Side-chain swaps in a minibinder against a CHY-type domain-containing protein

A helical proline, its nonpolar ring next to a lysine, marks the site on this CHY-type domain-containing protein where a 67-residue minibinder is modelled. All structures and binding outcomes described here are computed rather than measured.

Target sequence: MTEKVIATEQIVGDGVCLRGQLVDEATRCSHYYSDVDVIAIKFRCCRTYYPCYKCHEELAGHEIQRWARAELEEAKTPVILCGQCHREWNFMEYAASPEMKCQHCGVQFNPKCSLHYDIYFDI

Starting binder sequence: QNHLANLKGMTDEELMLYHKVIAIFISPKAAELFSDKEIEKMLNFMKKRMGKKKYKKFLKIIKKYKQ

Every residue named with a number above 67 belongs to the target, and the rest belong to the binder. The binder's first helix supplies most of the starting interface. D12, L15 and M16 gather around the target proline, P111, and D12 forms a salt bridge with K112. H19 meets A95, M100 and Y117, while I22, A23 and I26 cover a nonpolar patch that includes F91 and M92. Each candidate is built from, and compared with, the best design so far, called the incumbent.

Put simply, L15Y/K20L is predicted to make the binder hold the target far less tightly. In the incumbent, L15 rests against P111 and K112, while K20, on the same helix, grazes A95, S97 and E99. The candidate has no reliable modelled placement. Tyrosine may be too bulky beside the proline, but its effect cannot be separated from the loss of the lysine's charge.

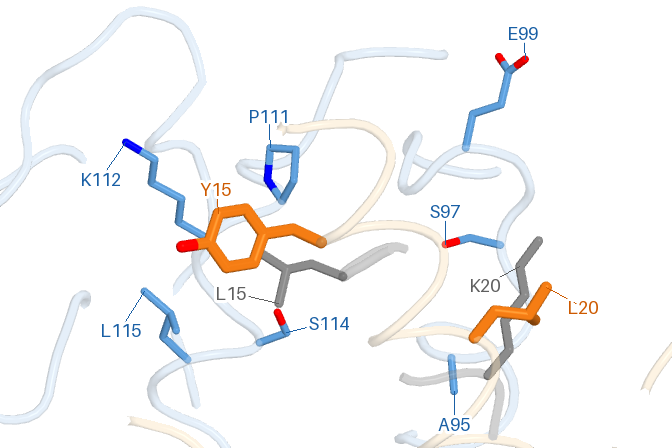
L15Y/K20L near target A95, E99, P111 and K112, with old side chains in gray, new ones in orange and target residues in blue. Each close-up shows one of several predicted models, with close polar atoms joined by dashes; a bond that most other predictions lack is treated as absent in the text.

For M16I/K20M/A23D, predicted affinity is far lower than the incumbent's. M16 originally lies against E99, M100 and P111, and A23 against M92, but no dependable complex emerges after the swaps. One possible cause is the aspartate, whose charge would be costly to bury against a methionine.

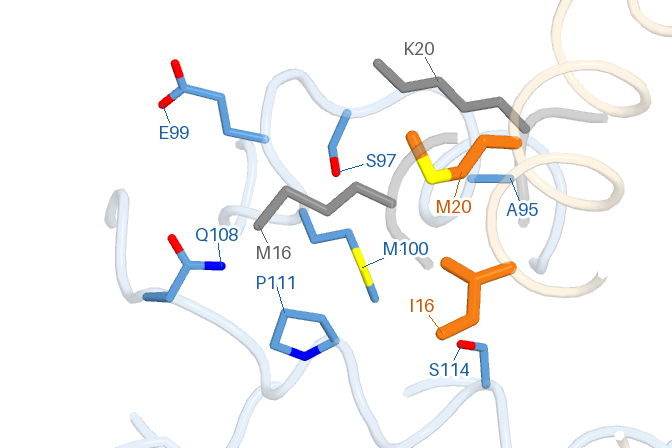
M16I and K20M, overlaid on the earlier design's pose, near target A95, E99, M100 and P111.

Our calculations indicate that F34S disfavors complex formation. F34 reaches from a binder loop to target A96, whereas serine makes no lasting contact. The lost nonpolar surface probably outweighs a new contact between binder H3 and D118.

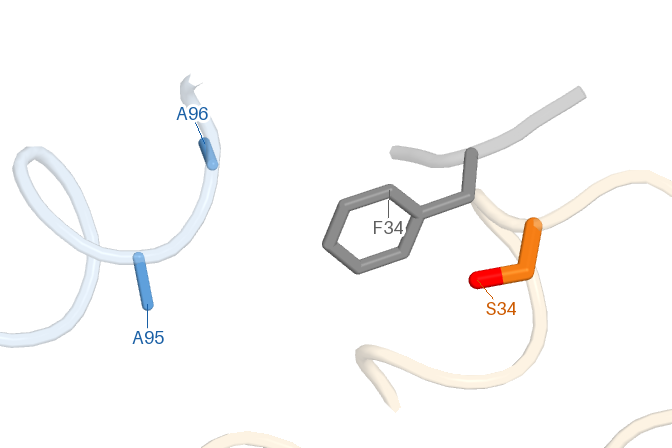
F34S beside target A95 and A96.

K20M/A23N/F45M seems to diminish predicted affinity sharply. F45, in the third helix, has no persistent target contact, so any effect there may act through the binder's fold. Asparagine puts a polar group where A23 meets M92, and position 20 again loses its charge near E99. The candidate cannot be placed with confidence, leaving the cause open.

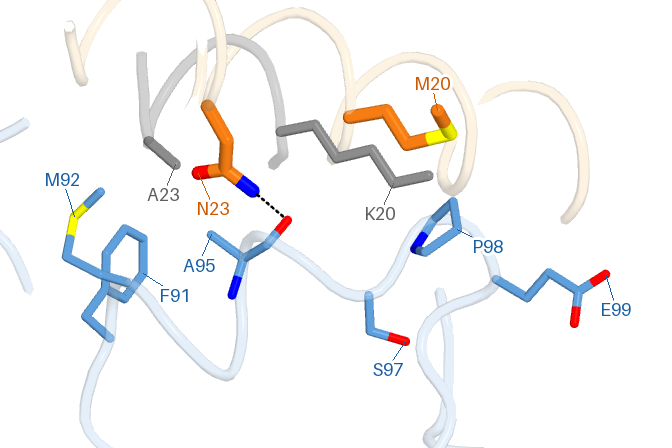
A23N and K20M near target F91, M92, A95 and E99.

M16R/A23L leads to a predicted loss of affinity. Arginine keeps the methionine's partners, E99, M100 and P111, and adds a salt bridge to E99, while L23 touches A95 in place of M92. These contacts do not clearly explain the loss, although the salt bridge may not repay the cost of stripping water from its charges.

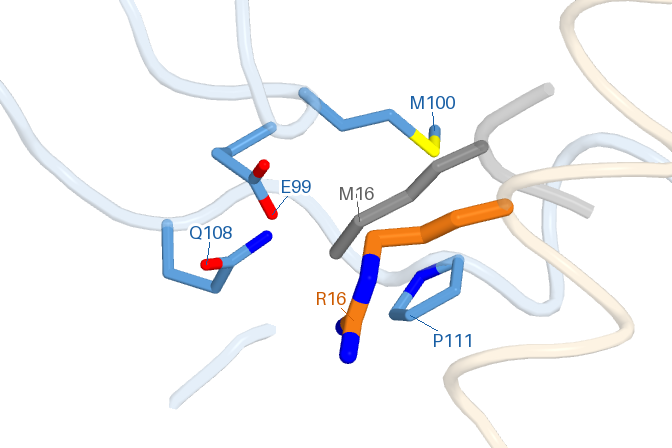
M16R among target E99, M100, Q108 and P111.

If A23I is made, binding is expected to be comparable. Isoleucine also trades M92 for A95. Elsewhere, D12 loses P111 and its salt bridge to K112, and H19 loses A95. A larger nonpolar residue thus appears tolerable at position 23, but brings no net benefit here, and the starting design remains the incumbent.

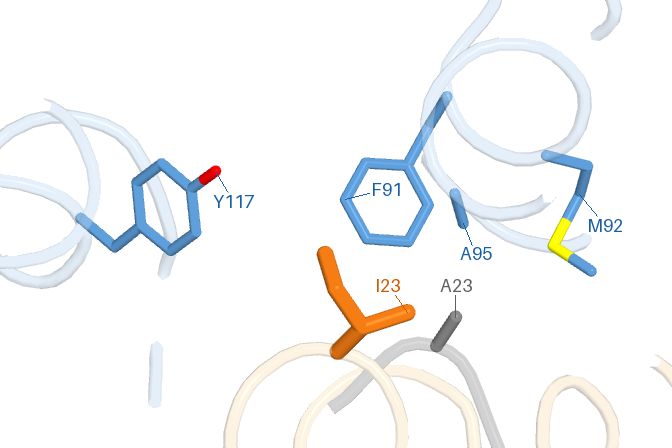
A23I near target F91, M92, A95 and Y117.

In short, D12W/H19D is predicted to loosen the binder's grip greatly. Tryptophan removes the charge that pairs with K112, and aspartate replaces a ring nestled among A95, M100 and Y117. No trustworthy bound arrangement results. A short acid seems poorly suited to those largely nonpolar neighbors, though either swap could be responsible.

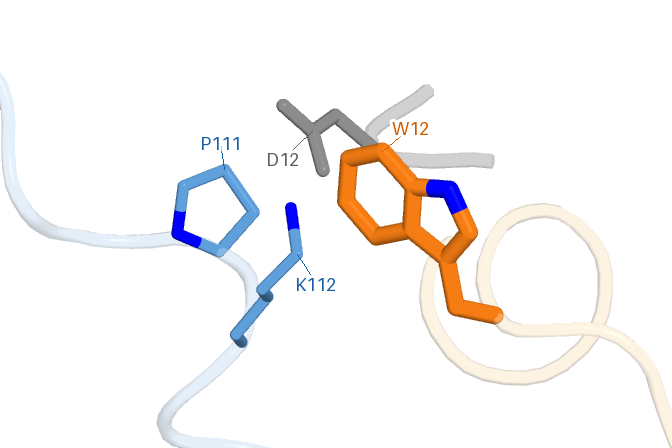
D12W, overlaid on the earlier design's pose, beside target P111 and K112.

For M16I/A23F, predicted affinity is higher, and this candidate becomes the incumbent. I16 retains E99, M100 and P111, while F23 keeps M92 and extends to A95 and A96. The L15 backbone gains a hydrogen bond to S114 and K20 a salt bridge to E99, although I22 loses F91. The broad ring plausibly helps by spanning a surface that leucine and isoleucine cover only in part, but neither swap is tested alone. M16I also appears in an earlier, much poorer candidate, so a combination's result need not apply to each member.

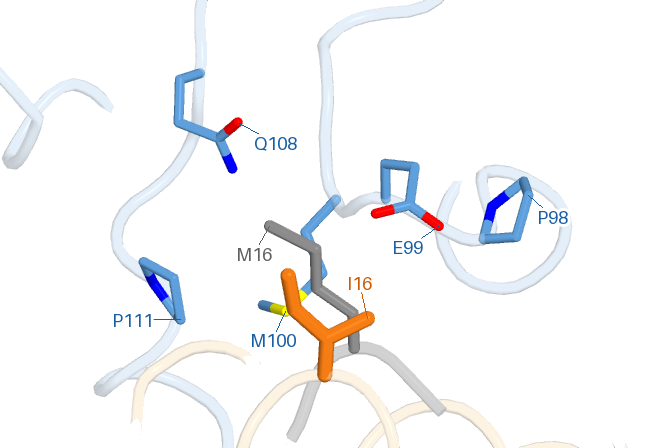
M16I among target P98, E99, M100, Q108 and P111.

The calculations indicate that Q1L/D12F strongly disfavors complex formation. At the binder's terminus, a glancing contact with D118 gives way to a hydrogen bond between the backbones of L1 and I123. F12 lies against Q108 and P111 but cannot form the K112 salt bridge. Binder N2 gains a hydrogen bond to D118, F25 settles against R69, and K57 no longer sits near that like charge, while L15 loses its bond to S114. The lost polar pairings may matter, but the contacts do not account for so large a drop.

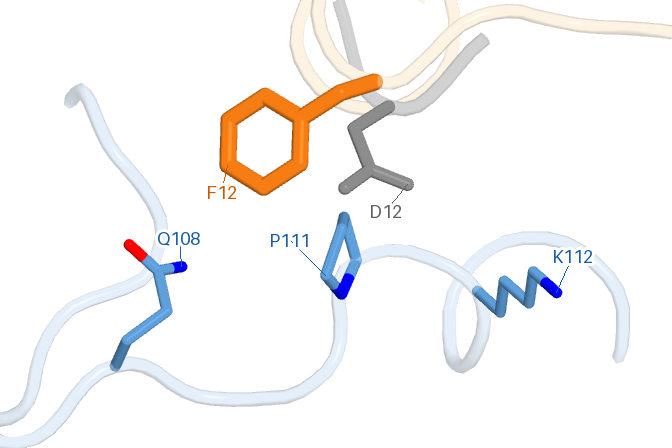
D12F beside target Q108, P111 and K112.

N2L/Y18E appears to reduce modelled affinity. Y18, on the first helix, leans on S114, whereas glutamate only skims S114 and L115. Loop position 2 gives up its faint contact with D118, and I26 loses L72. Removing the aromatic surface is the likelier cause, since N2 has little contact to lose.

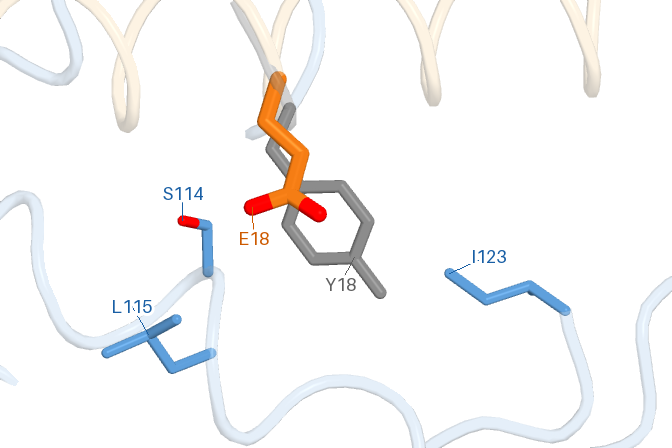
Y18E near target S114, L115 and I123.

L15I/S27H brings a large predicted loss of affinity. Both positions keep their partners: I15 contacts P111, K112, S114 and L115, and H27, in the loop after the first helix, still touches M92 and hydrogen-bonds to E73. However, D12 and I16 disengage from P111 and the D12 salt bridge disappears, while H3 picks up D118. Isoleucine branches close to the backbone and may shift the helix, though the histidine could also contribute.

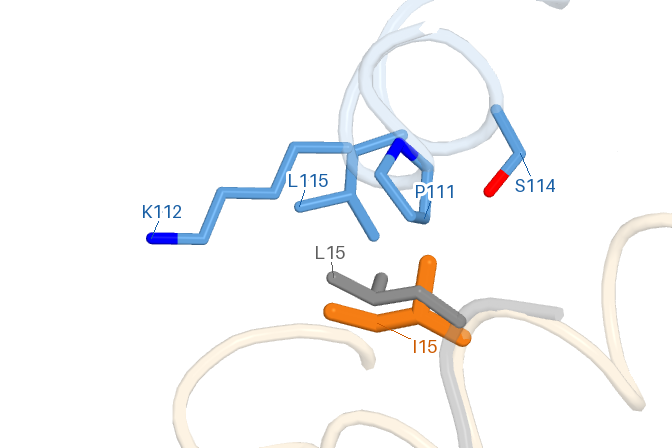
L15I among target P111, K112, S114 and L115.

With G9N/L15A/F25M, binding is expected to be better, and all three swaps pass into the new incumbent. A15 gives up L115 but keeps P111, K112 and the backbone hydrogen bond to S114, and binder M10 now lies against L115. Loop position 9 has no lasting target contact before or after, and M25 brushes R69 as F25 does. A small residue at position 15 may let the helix seat more comfortably, although no candidate isolates that effect.

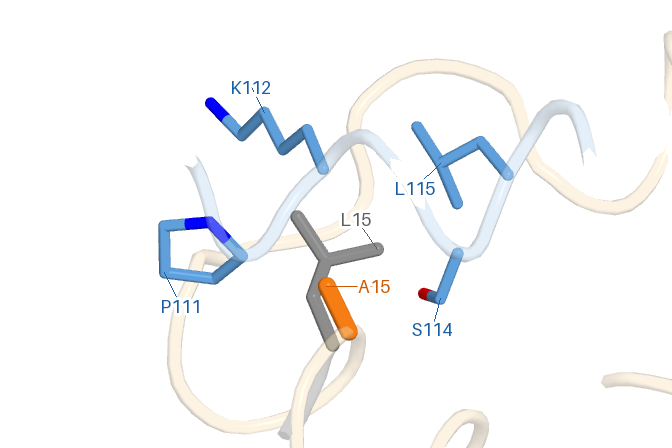
L15A among target P111, K112, S114 and L115.

Put plainly, D12L/A15P is predicted to make the binder stick far less tightly. Both original residues contact P111 and K112, and the candidate finds no convincing position on the target. Leucine cannot form a salt bridge. Proline lacks the amide hydrogen used in helical bonding and may distort the backbone just where it bonds to S114.

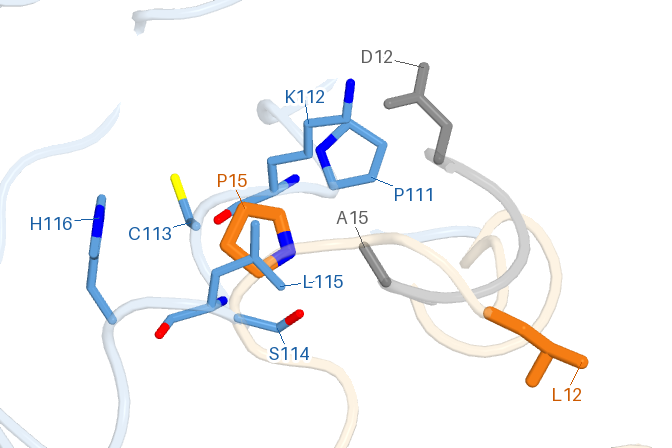
A15P and D12L, overlaid on the earlier design's pose, near target P111, K112, S114 and L115.

For H3K/A15V, computed affinity is lower than the incumbent's. Loop residue H3 by now touches and hydrogen-bonds to D118, and lysine keeps neither interaction despite its complementary charge. V15 preserves alanine's contacts, but D12 and I16 lose P111 and the K112 salt bridge breaks, while the M25 backbone gains a bond to R69. The same losses near P111 accompany isoleucine at position 15, which suggests that branching near the backbone fits poorly there.

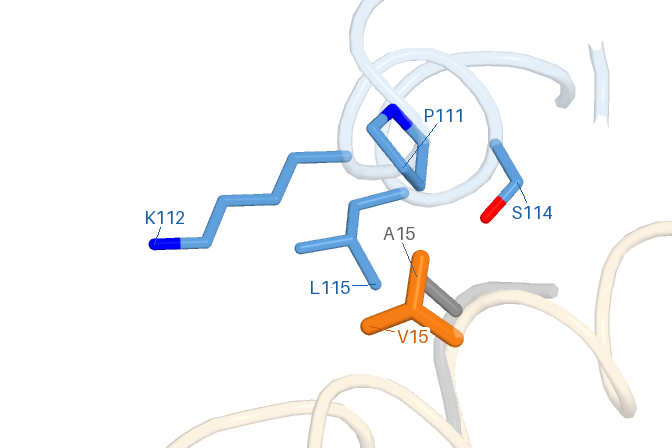
A15V among target P111, K112, S114 and L115.

Our calculations indicate that I26R strongly disfavors complex formation. I26, at the end of the first helix, sits among L72, E73, F91 and I123, and the arginine candidate has no well-defined binding mode. Here a single swap is responsible. A long, charged side chain probably fits this mostly hydrophobic patch badly, even with the acidic E73 nearby.

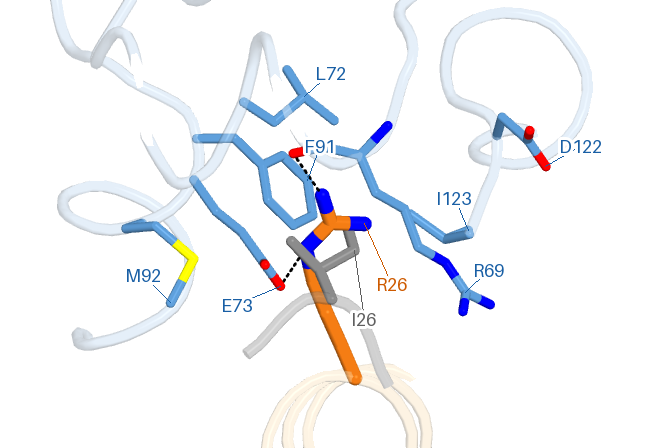
I26R near target R69, L72, E73, F91 and I123.

E38Q seems to leave predicted affinity intact. Neither residue at this third-helix position holds a target contact, which is consistent with the charge mattering little. A hydrogen bond appears between the M25 backbone and R69 without evident benefit, and the swap is not retained.

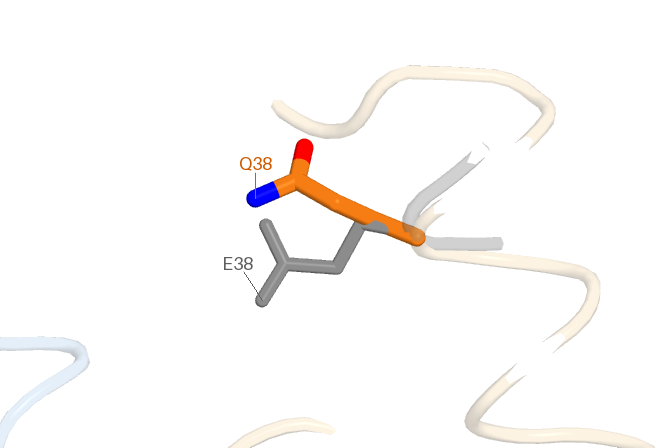
E38Q, with no target residue close enough to be drawn.

F34Y yields a predicted gain in affinity and joins the incumbent. By this stage F34 has no stable contact with the target, whereas tyrosine lightly touches A95, and the M10 backbone gains a hydrogen bond to K112. Unlike serine, tyrosine supplies a hydroxyl while preserving the ring. The gain belongs to this swap, but so light a contact explains it only in part.

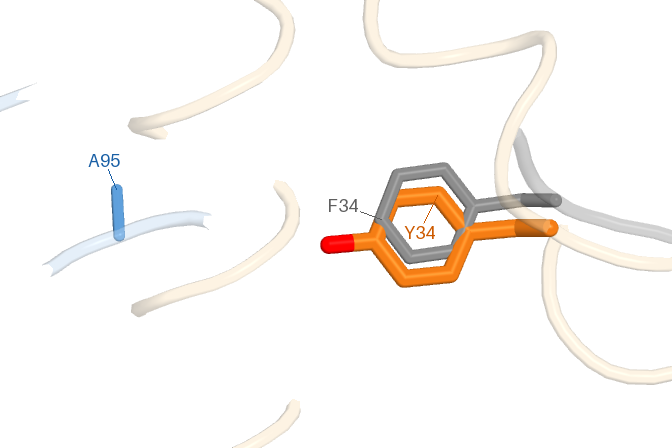
F34Y beside target A95.

If L7R/D12A/M25D is made, predicted binding is comparable, and the incumbent stays. Loop residue L7 rests on L115, which arginine only grazes, and A12 keeps P111 but loses the K112 salt bridge. D25 turns a marginal contact with R69 into a salt bridge and a backbone hydrogen bond. Gains at one end of the helix may offset losses at the other.

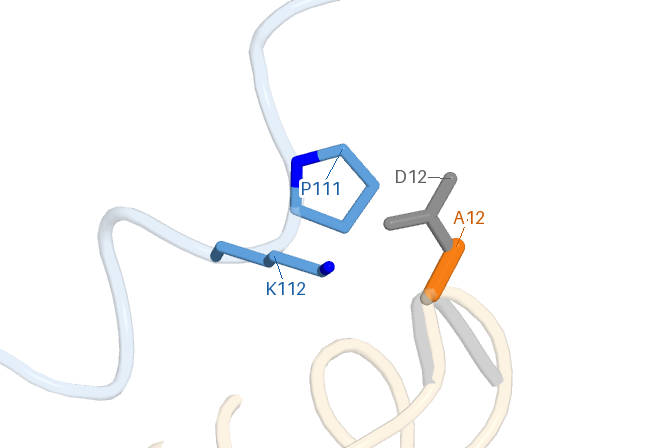
D12A beside target P111 and K112.

The best design overall carries G9N/L15A/M16I/A23F/F25M/F34Y. Its predicted binding is far better than that of the starting design, and its interface is modelled with confidence.

Final binder sequence: QNHLANLKNMTDEEAILYHKVIFIMISPKAAELYSDKEIEKMLNFMKKRMGKKKYKKFLKIIKKYKQ

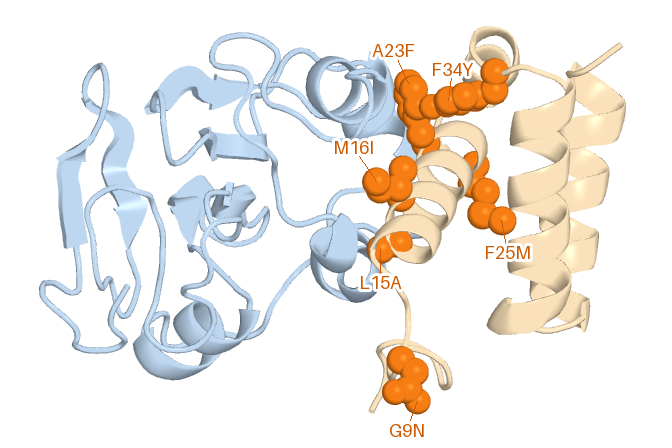
The whole final complex, with the target in pale blue, the binder in pale orange and side chains that differ from the start as orange spheres.

Against this target, the predictions favor a binder whose first helix presents a mostly nonpolar face with carefully matched side-chain sizes. Near P111, they favor a small alanine at position 15 beside I16, with L7 and M10 covering L115. Across M92, A95 and A96, they favor a broad aromatic ring at position 23, although both size preferences come from combined swaps. Position 26 appears to need a hydrophobic residue for L72, F91 and I123, with I22 covering Y117 and I123 alongside it. At the edge of the interface, tyrosine is preferred at position 34.

The favored design also keeps Y18 against S114 and L115, H19 hydrogen-bonded to Y117 and the A95 backbone, and S27 hydrogen-bonded to E73. D12 pairs with K112, though some candidates lose that salt bridge at no net predicted cost. The clearest things to avoid are arginine at position 26 and serine at 34. With less certainty, because the swaps come in groups, the predictions also disfavor large hydrophobic residues at 12, tyrosine, proline, valine or isoleucine at 15, acids at 18 or 19, removal of the lysine at 20, and small polar residues at 23.